Target, the Clp protease adapter protein ClpS from Rhodovibrio: MNEDIVTPKTDASSKTARPRMYKVLLHNDDYTPREFVVAVLYSVFGMHESKAYSVMMTAHQQGTALVAVYAKDIAETKAQEACDMARQEGHPLMLSTEPDT

Starting binder, a 76-residue minibinder: QGLTRAQARRAIMLKTAEPMQRLGKEFGVTKEQFKEVFQIITAAIDKAPEVDPNDPEQIKRVIQIYKDAMQEVKDQ

Structure prediction before any mutation:
């Protein structure tokens, strides 16, 4: 597929303009109330309740579950925001980031 | 490394999350007791002069604080 754009052929602009993407992962925990987890996934990640439930069940069964994929800075900001909401309520809810390779 | 203190705290908490959950089950703490333990741990990490999530001795220290706090809440 051909590109008509002048800056071009500098494959560098295309490749270097794509930031490395990062997964946000939800970790299993037995102490954070389910309704709170759903509220966090909705408010921070815009996740519909049925999807939030599916994500929680995956984390329960497999230890972690994918929540979303973003560029590094956004992924870290959102993971930190979710964890901070939990800390404010005294819950051990954990989200992490890792490269999406 | 260029971690902020909040990032370093979260990294420590992430590395100790599984043993913390396991200890809660072993001690049989309620959700309310776990919440008290968790507050003790977050306060201890907040007060620490330096937090390095890649130092295995700090990881061991945090896990021991969890154990001590869980024993304390069960003894009451």
């Amino acid at each position: 597929m051909n590109e008509d754009i002048v800056t071009p052929k500098t494959d560098a602009s295309s490749k270097t303009a794509r930031p490395r993407m990062y997964k946000v992962l939800l970790h299993n925990d037995d102490y954070t109330p389910r309704e709170f987890v759903v509220a966090v996934l909705y408010s921070v990640f815009g996740m519909h309740e049925s999807k939030a439930y599916s994500v929680m069940m995956t984390a329960h069964q497999q230890g972690t579950a994918l929540v979303a994929v973003y560029a590094k800075d956004i992924a870290e900001t959102k993971a930190q925001e979710a964890c901070d909401m939990a800390r404010q309520e005294g819950h051990p809810l954990m989200l992490s980031t890792e490269p999406d390779t | 490394q260029g971690l902020t203190r909040a990032q370093a705290r979260r990294a420590i908490m992430l590395k100790t999350a599984e043993p913390m959950q396991r200890l809660g089950k072993e001690f049989g703490v309620t959700k309310e007791q776990f919440k008290e333990v968790f507050q003790i741990i977050t306060a201890a990490i907040d007060k620490a002069p330096e937090v390095d999530p890649n130092d295995p001795e700090q990881i061991k220290r945090v896990i021991q604080i969890y154990k001590d706090a869980m024993q304390e809440v069960k003894d009451q």

The site on ClpS combined a loop stretch from Asn28 to Tyr31, a second loop from Gly90 to Met94, neighboring strand residues, and a helical face running from Glu76 to Glu89. The binder met it with its first two helices. Nothing here was measured: every structure and outcome came from computational prediction.

## Round 1: A6Y/F34I

The binder's Ala6, in helix 1, only grazed the target's Gln80, while Phe34, in helix 2, rested against the target's Tyr31 and Pro92. Here's what A6Y/F34I did in the prediction: it lowered affinity. The variant could not be placed reliably, so neither swap could be singled out.

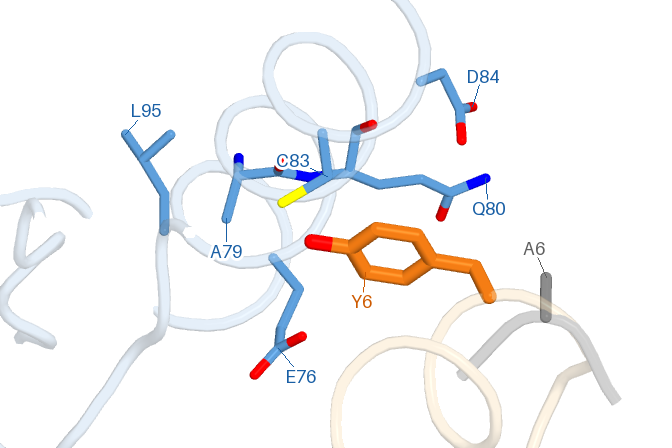
A6Y near the target's Glu76, Gln80 and Cys83, with the old side chain gray, the new one orange and target residues blue. Dashes in these pictures mark polar contacts in a single prediction; the text goes by what most predictions agree on, which may be fewer bonds.

## Round 2: Q21E/F34D

Binder Gln21, in helix 1, lay against the target's Asp29 and Tyr31 and hydrogen-bonded to the Asp30 backbone. Phe34 was swapped along with it. With both changes, recognition was predicted to deteriorate sharply. No trustworthy pose emerged. Plausibly, Glu21 was repelled by the two aspartates, and a charge at 34 suited the largely nonpolar Tyr31/Pro92 surface poorly.

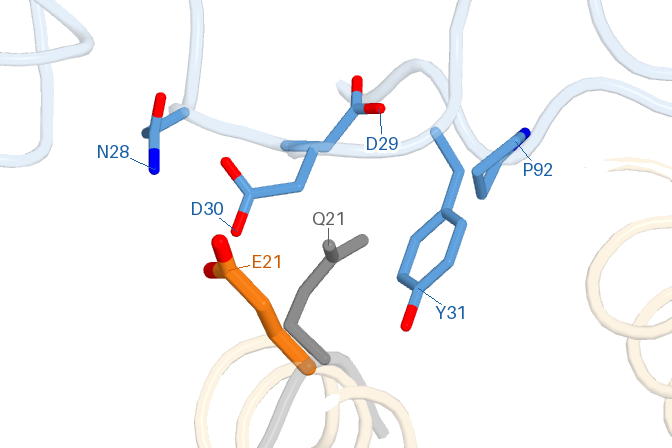
Q21E, laid onto the earlier design's pose, with the target's Asp29, Asp30 and Tyr31.

## Round 3: Q21V/F34I

The same two binder residues, both touching the target's Tyr31, became branched hydrocarbons. Q21V/F34I: a worse binder, by prediction. Its placement was uncertain. Valine cannot make glutamine's side-chain hydrogen bonds, which may have mattered, but F34I was also present in round 1 and could have contributed to both losses.

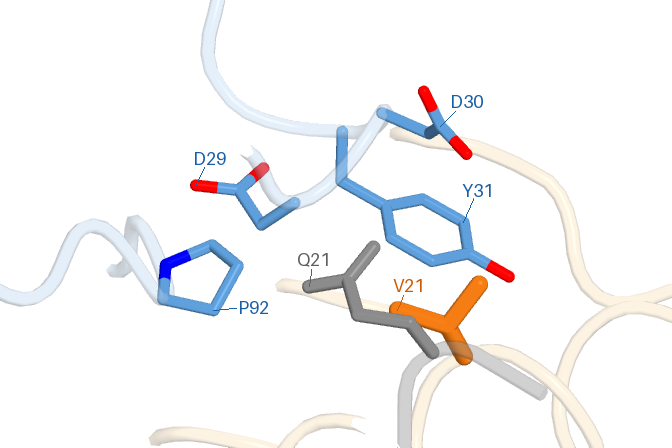
Q21V beside the target's Asp29, Asp30, Tyr31 and Pro92.

## Round 4: R10S/F34N

Binder Arg10, in helix 1, formed a salt bridge with the target's Glu76, hydrogen-bonded to Gln80 and the Leu95 backbone, and lay along Gln80 and Cys83. Phe34 still covered Tyr31 and Pro92. Per the model, R10S/F34N probably lowered affinity a great deal. There was no dependable pose. Serine has neither arginine's reach nor its charge, and asparagine is polar, so both patches may have suffered.

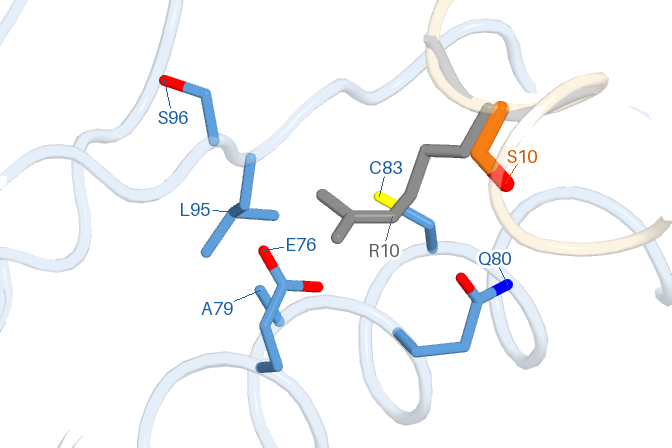
R10S, laid onto the earlier design's pose, with the target's Glu76, Gln80, Cys83 and Leu95.

## Round 5: F38Y

Binder Phe38, in helix 2, sat against the target's His91 and Pro92. F38Y was evaluated for its predicted effect on binding, and the call was roughly neutral. Tyrosine kept both contacts and also reached Gly90, suggesting that the ring did the work and the hydroxyl was merely tolerated. The starting design remained the current lead.

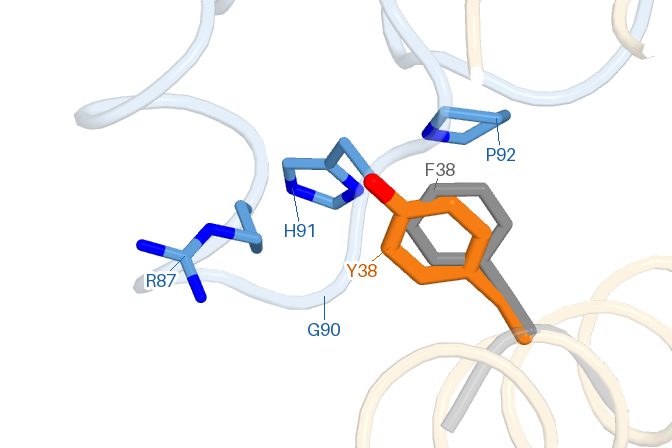
F38Y with the target's Gly90, His91 and Pro92.

## Round 6: L14F/F34Y

Binder Leu14, in helix 1, touched the target's Met94 and Ser96, and Phe34 touched Tyr31 and Pro92. With L14F/F34Y, the binder was expected to bind far less tightly. The complex was too uncertain to read contacts from. Both swaps added bulk, so crowding was one possible cause.

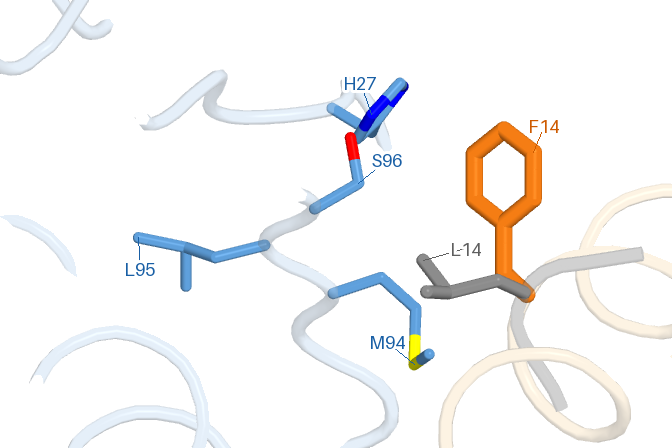
L14F near the target's His27, Met94 and Ser96.

## Round 7: Q7L/A17P

Both binder residues sat in helix 1 and made only glancing contact, Gln7 with the target's Gln80 and Ala17 with Met94. Here's what Q7L/A17P did to predicted affinity: it cut it sharply. No reliable arrangement was found. Proline lacks the backbone NH that a mid-helix residue normally donates, making A17P the likelier suspect, though it was not tested alone.

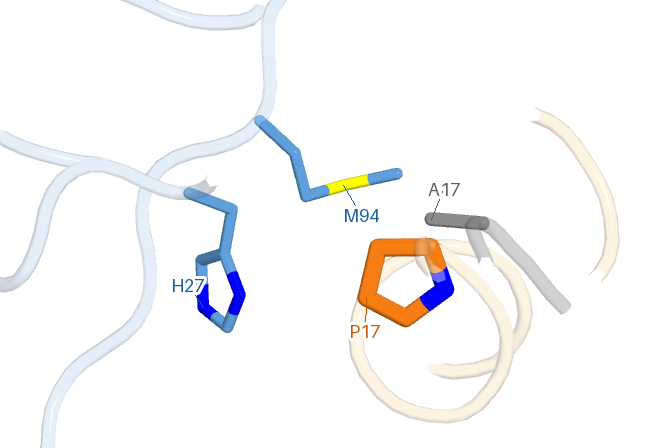
A17P beside the target's His27 and Met94.

## Round 8: L14F/K31R

Leu14 still met the target's Met94 and Ser96, and binder Lys31, in helix 2, just brushed the target's Asp30 and Tyr31. With these swaps, modelled recognition deteriorated. Phe14 added a contact with His27, and Arg31 leaned on Tyr31 and hydrogen-bonded to its backbone. Those extra contacts did not explain the loss, although both variants carrying L14F had now fallen behind.

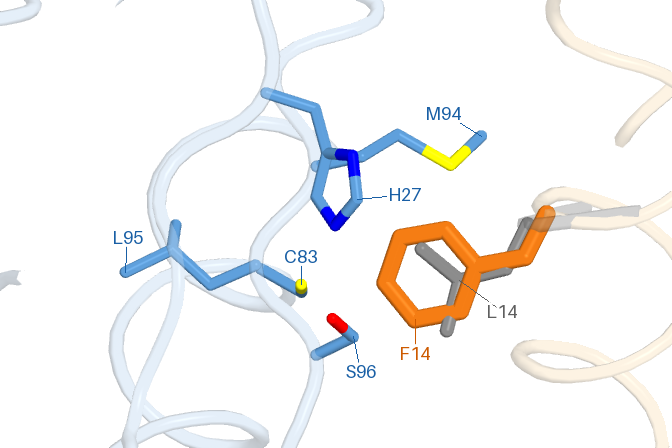
L14F with the target's His27, Met94 and Ser96.

## Round 9: L14A/T42D

This pair shortened Leu14, over the target's Met94 and Ser96, and replaced binder Thr42, which met the target's Arg87 from helix 2. L14A/T42D: a better predicted binder, and now the current lead. Ala14 kept only the Met94 contact, Asp42 added a salt bridge with Arg87, and Arg10 lost its hydrogen bond to the Leu95 backbone. Less bulk at 14 may have let the helix settle, or the new charge pair may have helped; the two could not be separated.

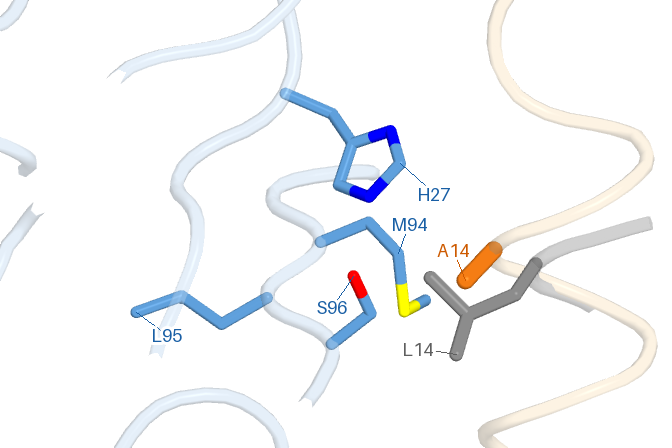
L14A with the target's His27, Met94 and Ser96.

## Round 10: K31L

In the current lead, binder Lys31 rested on the target's Tyr31. Per the model, K31L probably lowered affinity. Leucine kept that contact, but binder Arg10 lost one with the target's Ala79. Removing a positive charge near the target's Asp30 might have hurt, yet the arginine variant in round 8 had also lost ground, so charge was only a tentative explanation.

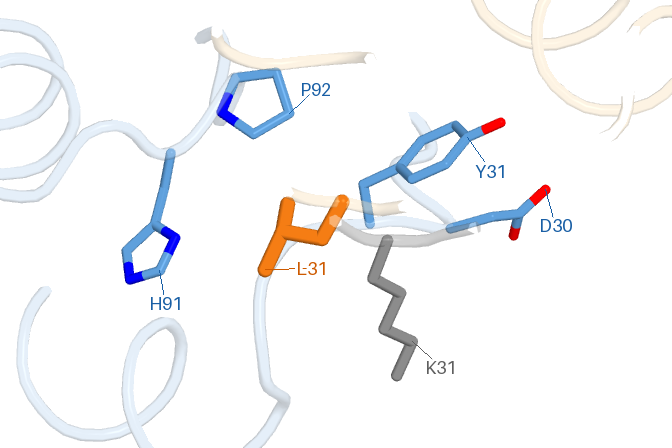
K31L with the target's Asp30, Tyr31 and Pro92.

## Round 11: T30M/F34Y

Binder Thr30, in the loop before helix 2, skimmed the target's Tyr31, while Phe34 lay on Tyr31 and Pro92. T30M/F34Y was evaluated, and the computed call was strongly unfavorable. The binder could not be confidently positioned. As in round 6, a hydroxyl at 34 may have been hard to accommodate. Threonine also often caps the start of a helix, which methionine does poorly.

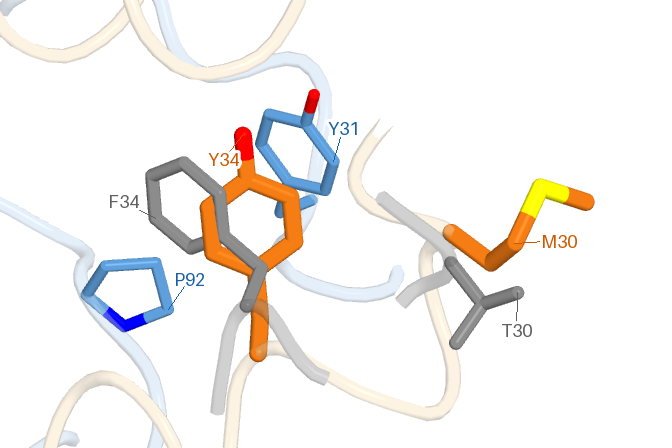
F34Y and T30M, laid onto the earlier design's pose, with the target's Tyr31 and Pro92.

## Round 12: F34V/D42N

Phe34 covered the target's Tyr31 and Pro92, and binder Asp42 held the salt bridge with Arg87. With F34V/D42N, the binder was expected to bind more tightly, and this became the current lead. Val34 kept both contacts, Asn42 stayed against Arg87 without the salt bridge, and binder Met20 gained contact with Pro92.

A smaller residue at 34 may have let Met20 approach. Neither the ring nor that salt bridge was evidently essential. The similar isoleucine had appeared in two losing variants, but with different partner swaps and an earlier lead.

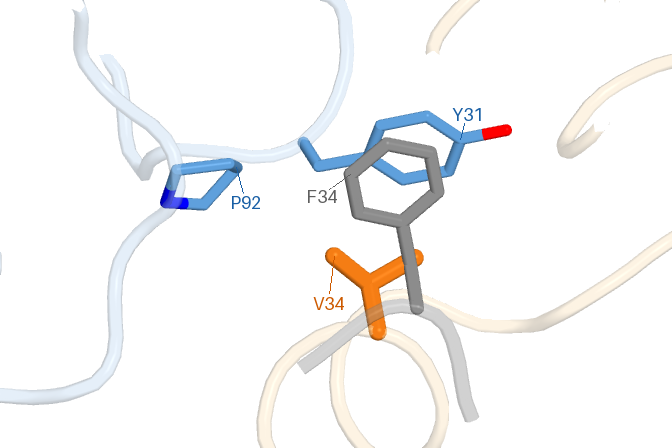
F34V with the target's Tyr31 and Pro92.

## Round 13: A6P

Binder Ala6 made only marginal contact with the target's Gln80. Here's what A6P did: it raised predicted affinity, and it joined the current lead. Pro6 touched Gln80 just as lightly, so contacts did not account for the gain. Proline often suits a helix's first turn, where its missing NH costs little, and it may have steadied the start of helix 1.

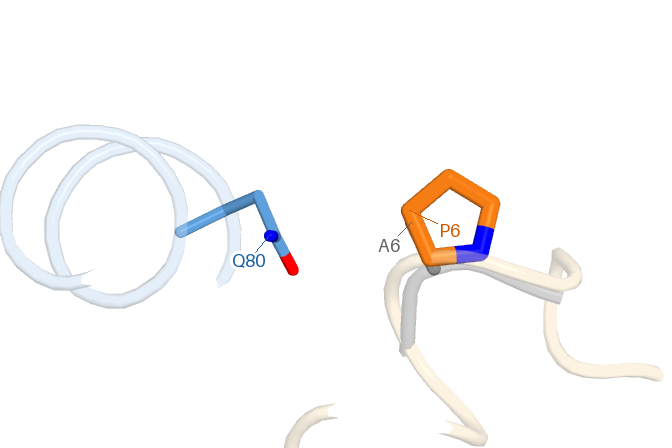
A6P beside the target's Gln80.

## Round 14: R10T/T30F

Arg10 paired with the target's Glu76, hydrogen-bonded to Gln80 and lay across Ala79, Gln80 and Cys83. Binder Thr30 hardly reached Tyr31. With R10T/T30F, recognition was expected to deteriorate badly. No credible pose remained. Losing the long, charged side chain was a likely cause, echoing round 4, but Thr30 had also been replaced in round 11's large loss.

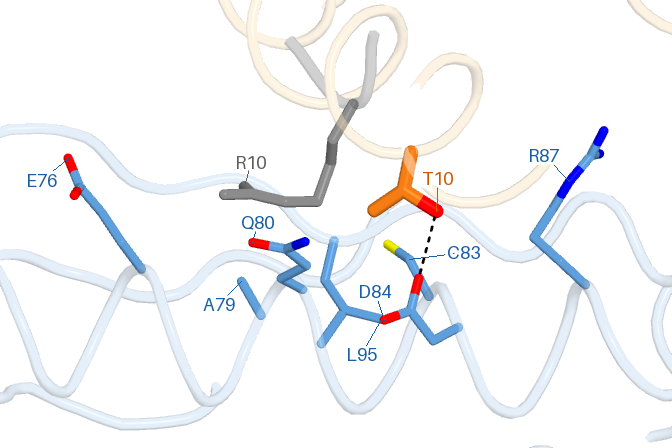
R10T with the target's Glu76, Ala79, Gln80 and Cys83.

## Round 15: E50K

Binder Glu50 sat in a loop with no consistent target contact. E50K: essentially no change in predicted binding. Lysine made no lasting contact either, so the charge reversal was probably too remote to matter. The current lead kept Glu50.

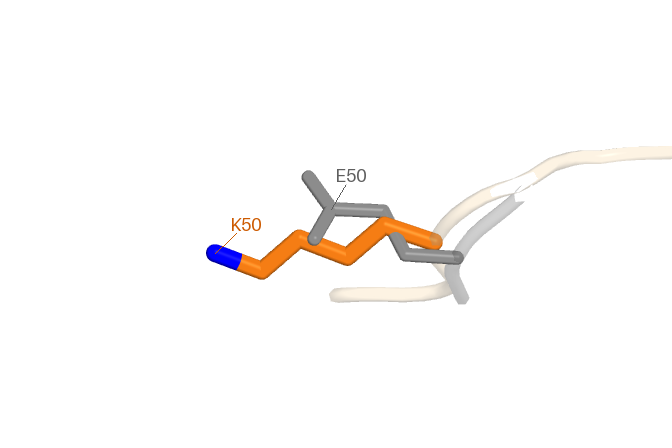
E50K, with no target residue close enough to be drawn.

## Round 16: M13L/A17S

In helix 1 of the current lead, Met13 lay against the target's Met94 and Ala17 against His27. Per the model, M13L/A17S probably boosted affinity, and both swaps were kept. Leu13 retained the Met94 contact, while Ser17 lightly touched His27, Asn28 and Met94. Leucine may have fitted more snugly, or serine may have suited the polar neighbors, but the contacts gave no clear reason.

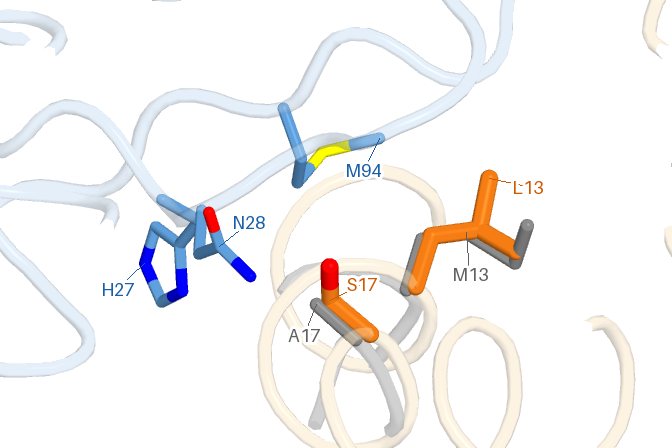
A17S and M13L with the target's His27, Asn28 and Met94.

The best design overall carried A6P/M13L/L14A/A17S/F34V/T42N and was predicted to bind far better than the start, with a confidently modelled interface: QGLTRPQARRAILAKTSEPMQRLGKEFGVTKEQVKEVFQIINAAIDKAPEVDPNDPEQIKRVIQIYKDAMQEVKDQ

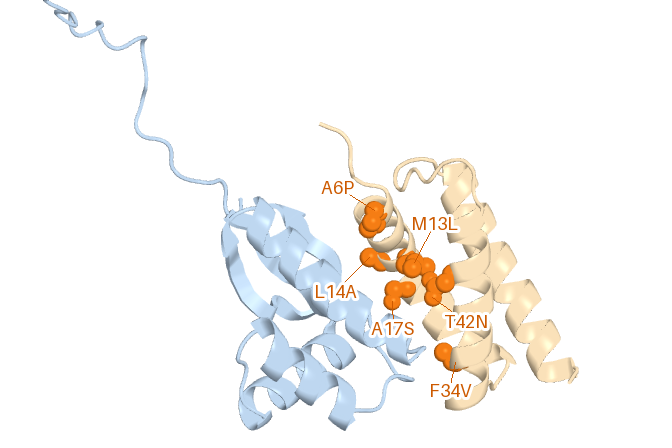
The whole final complex, with the target pale blue, the binder pale orange and side chains that differ from the start as orange spheres.

For this target, the predictions favored a long, positive side chain at binder position 10, where arginine reached Glu76 and Gln80, and a neutral hydrogen-bonding one at 21, where glutamine engaged Asp29 and the Asp30 backbone. The target's Met94 was best served by modest hydrophobic residues, Leu13 and Ala14.

The target's Tyr31 and Pro92 formed the other hub. Tyr31 was held by the binder's Val29, Lys31 and Val34, plus backbone hydrogen bonds from Gly24 and Lys25. Pro92 took Met20, Val34 and an aromatic ring at 38, either phenylalanine or tyrosine. The target's Arg87 accepted neutral Asn42 and paired with binder Asp46, though binder Arg9 left a like charge nearby. Proline at 6 helped with hardly any contact.

The predictions argued against leucine at 31 and, less firmly because these came in paired swaps, against shortening Arg10, replacing Gln21 or Thr30, phenylalanine at 14, proline at 17, and isoleucine, tyrosine, aspartate or asparagine at 34.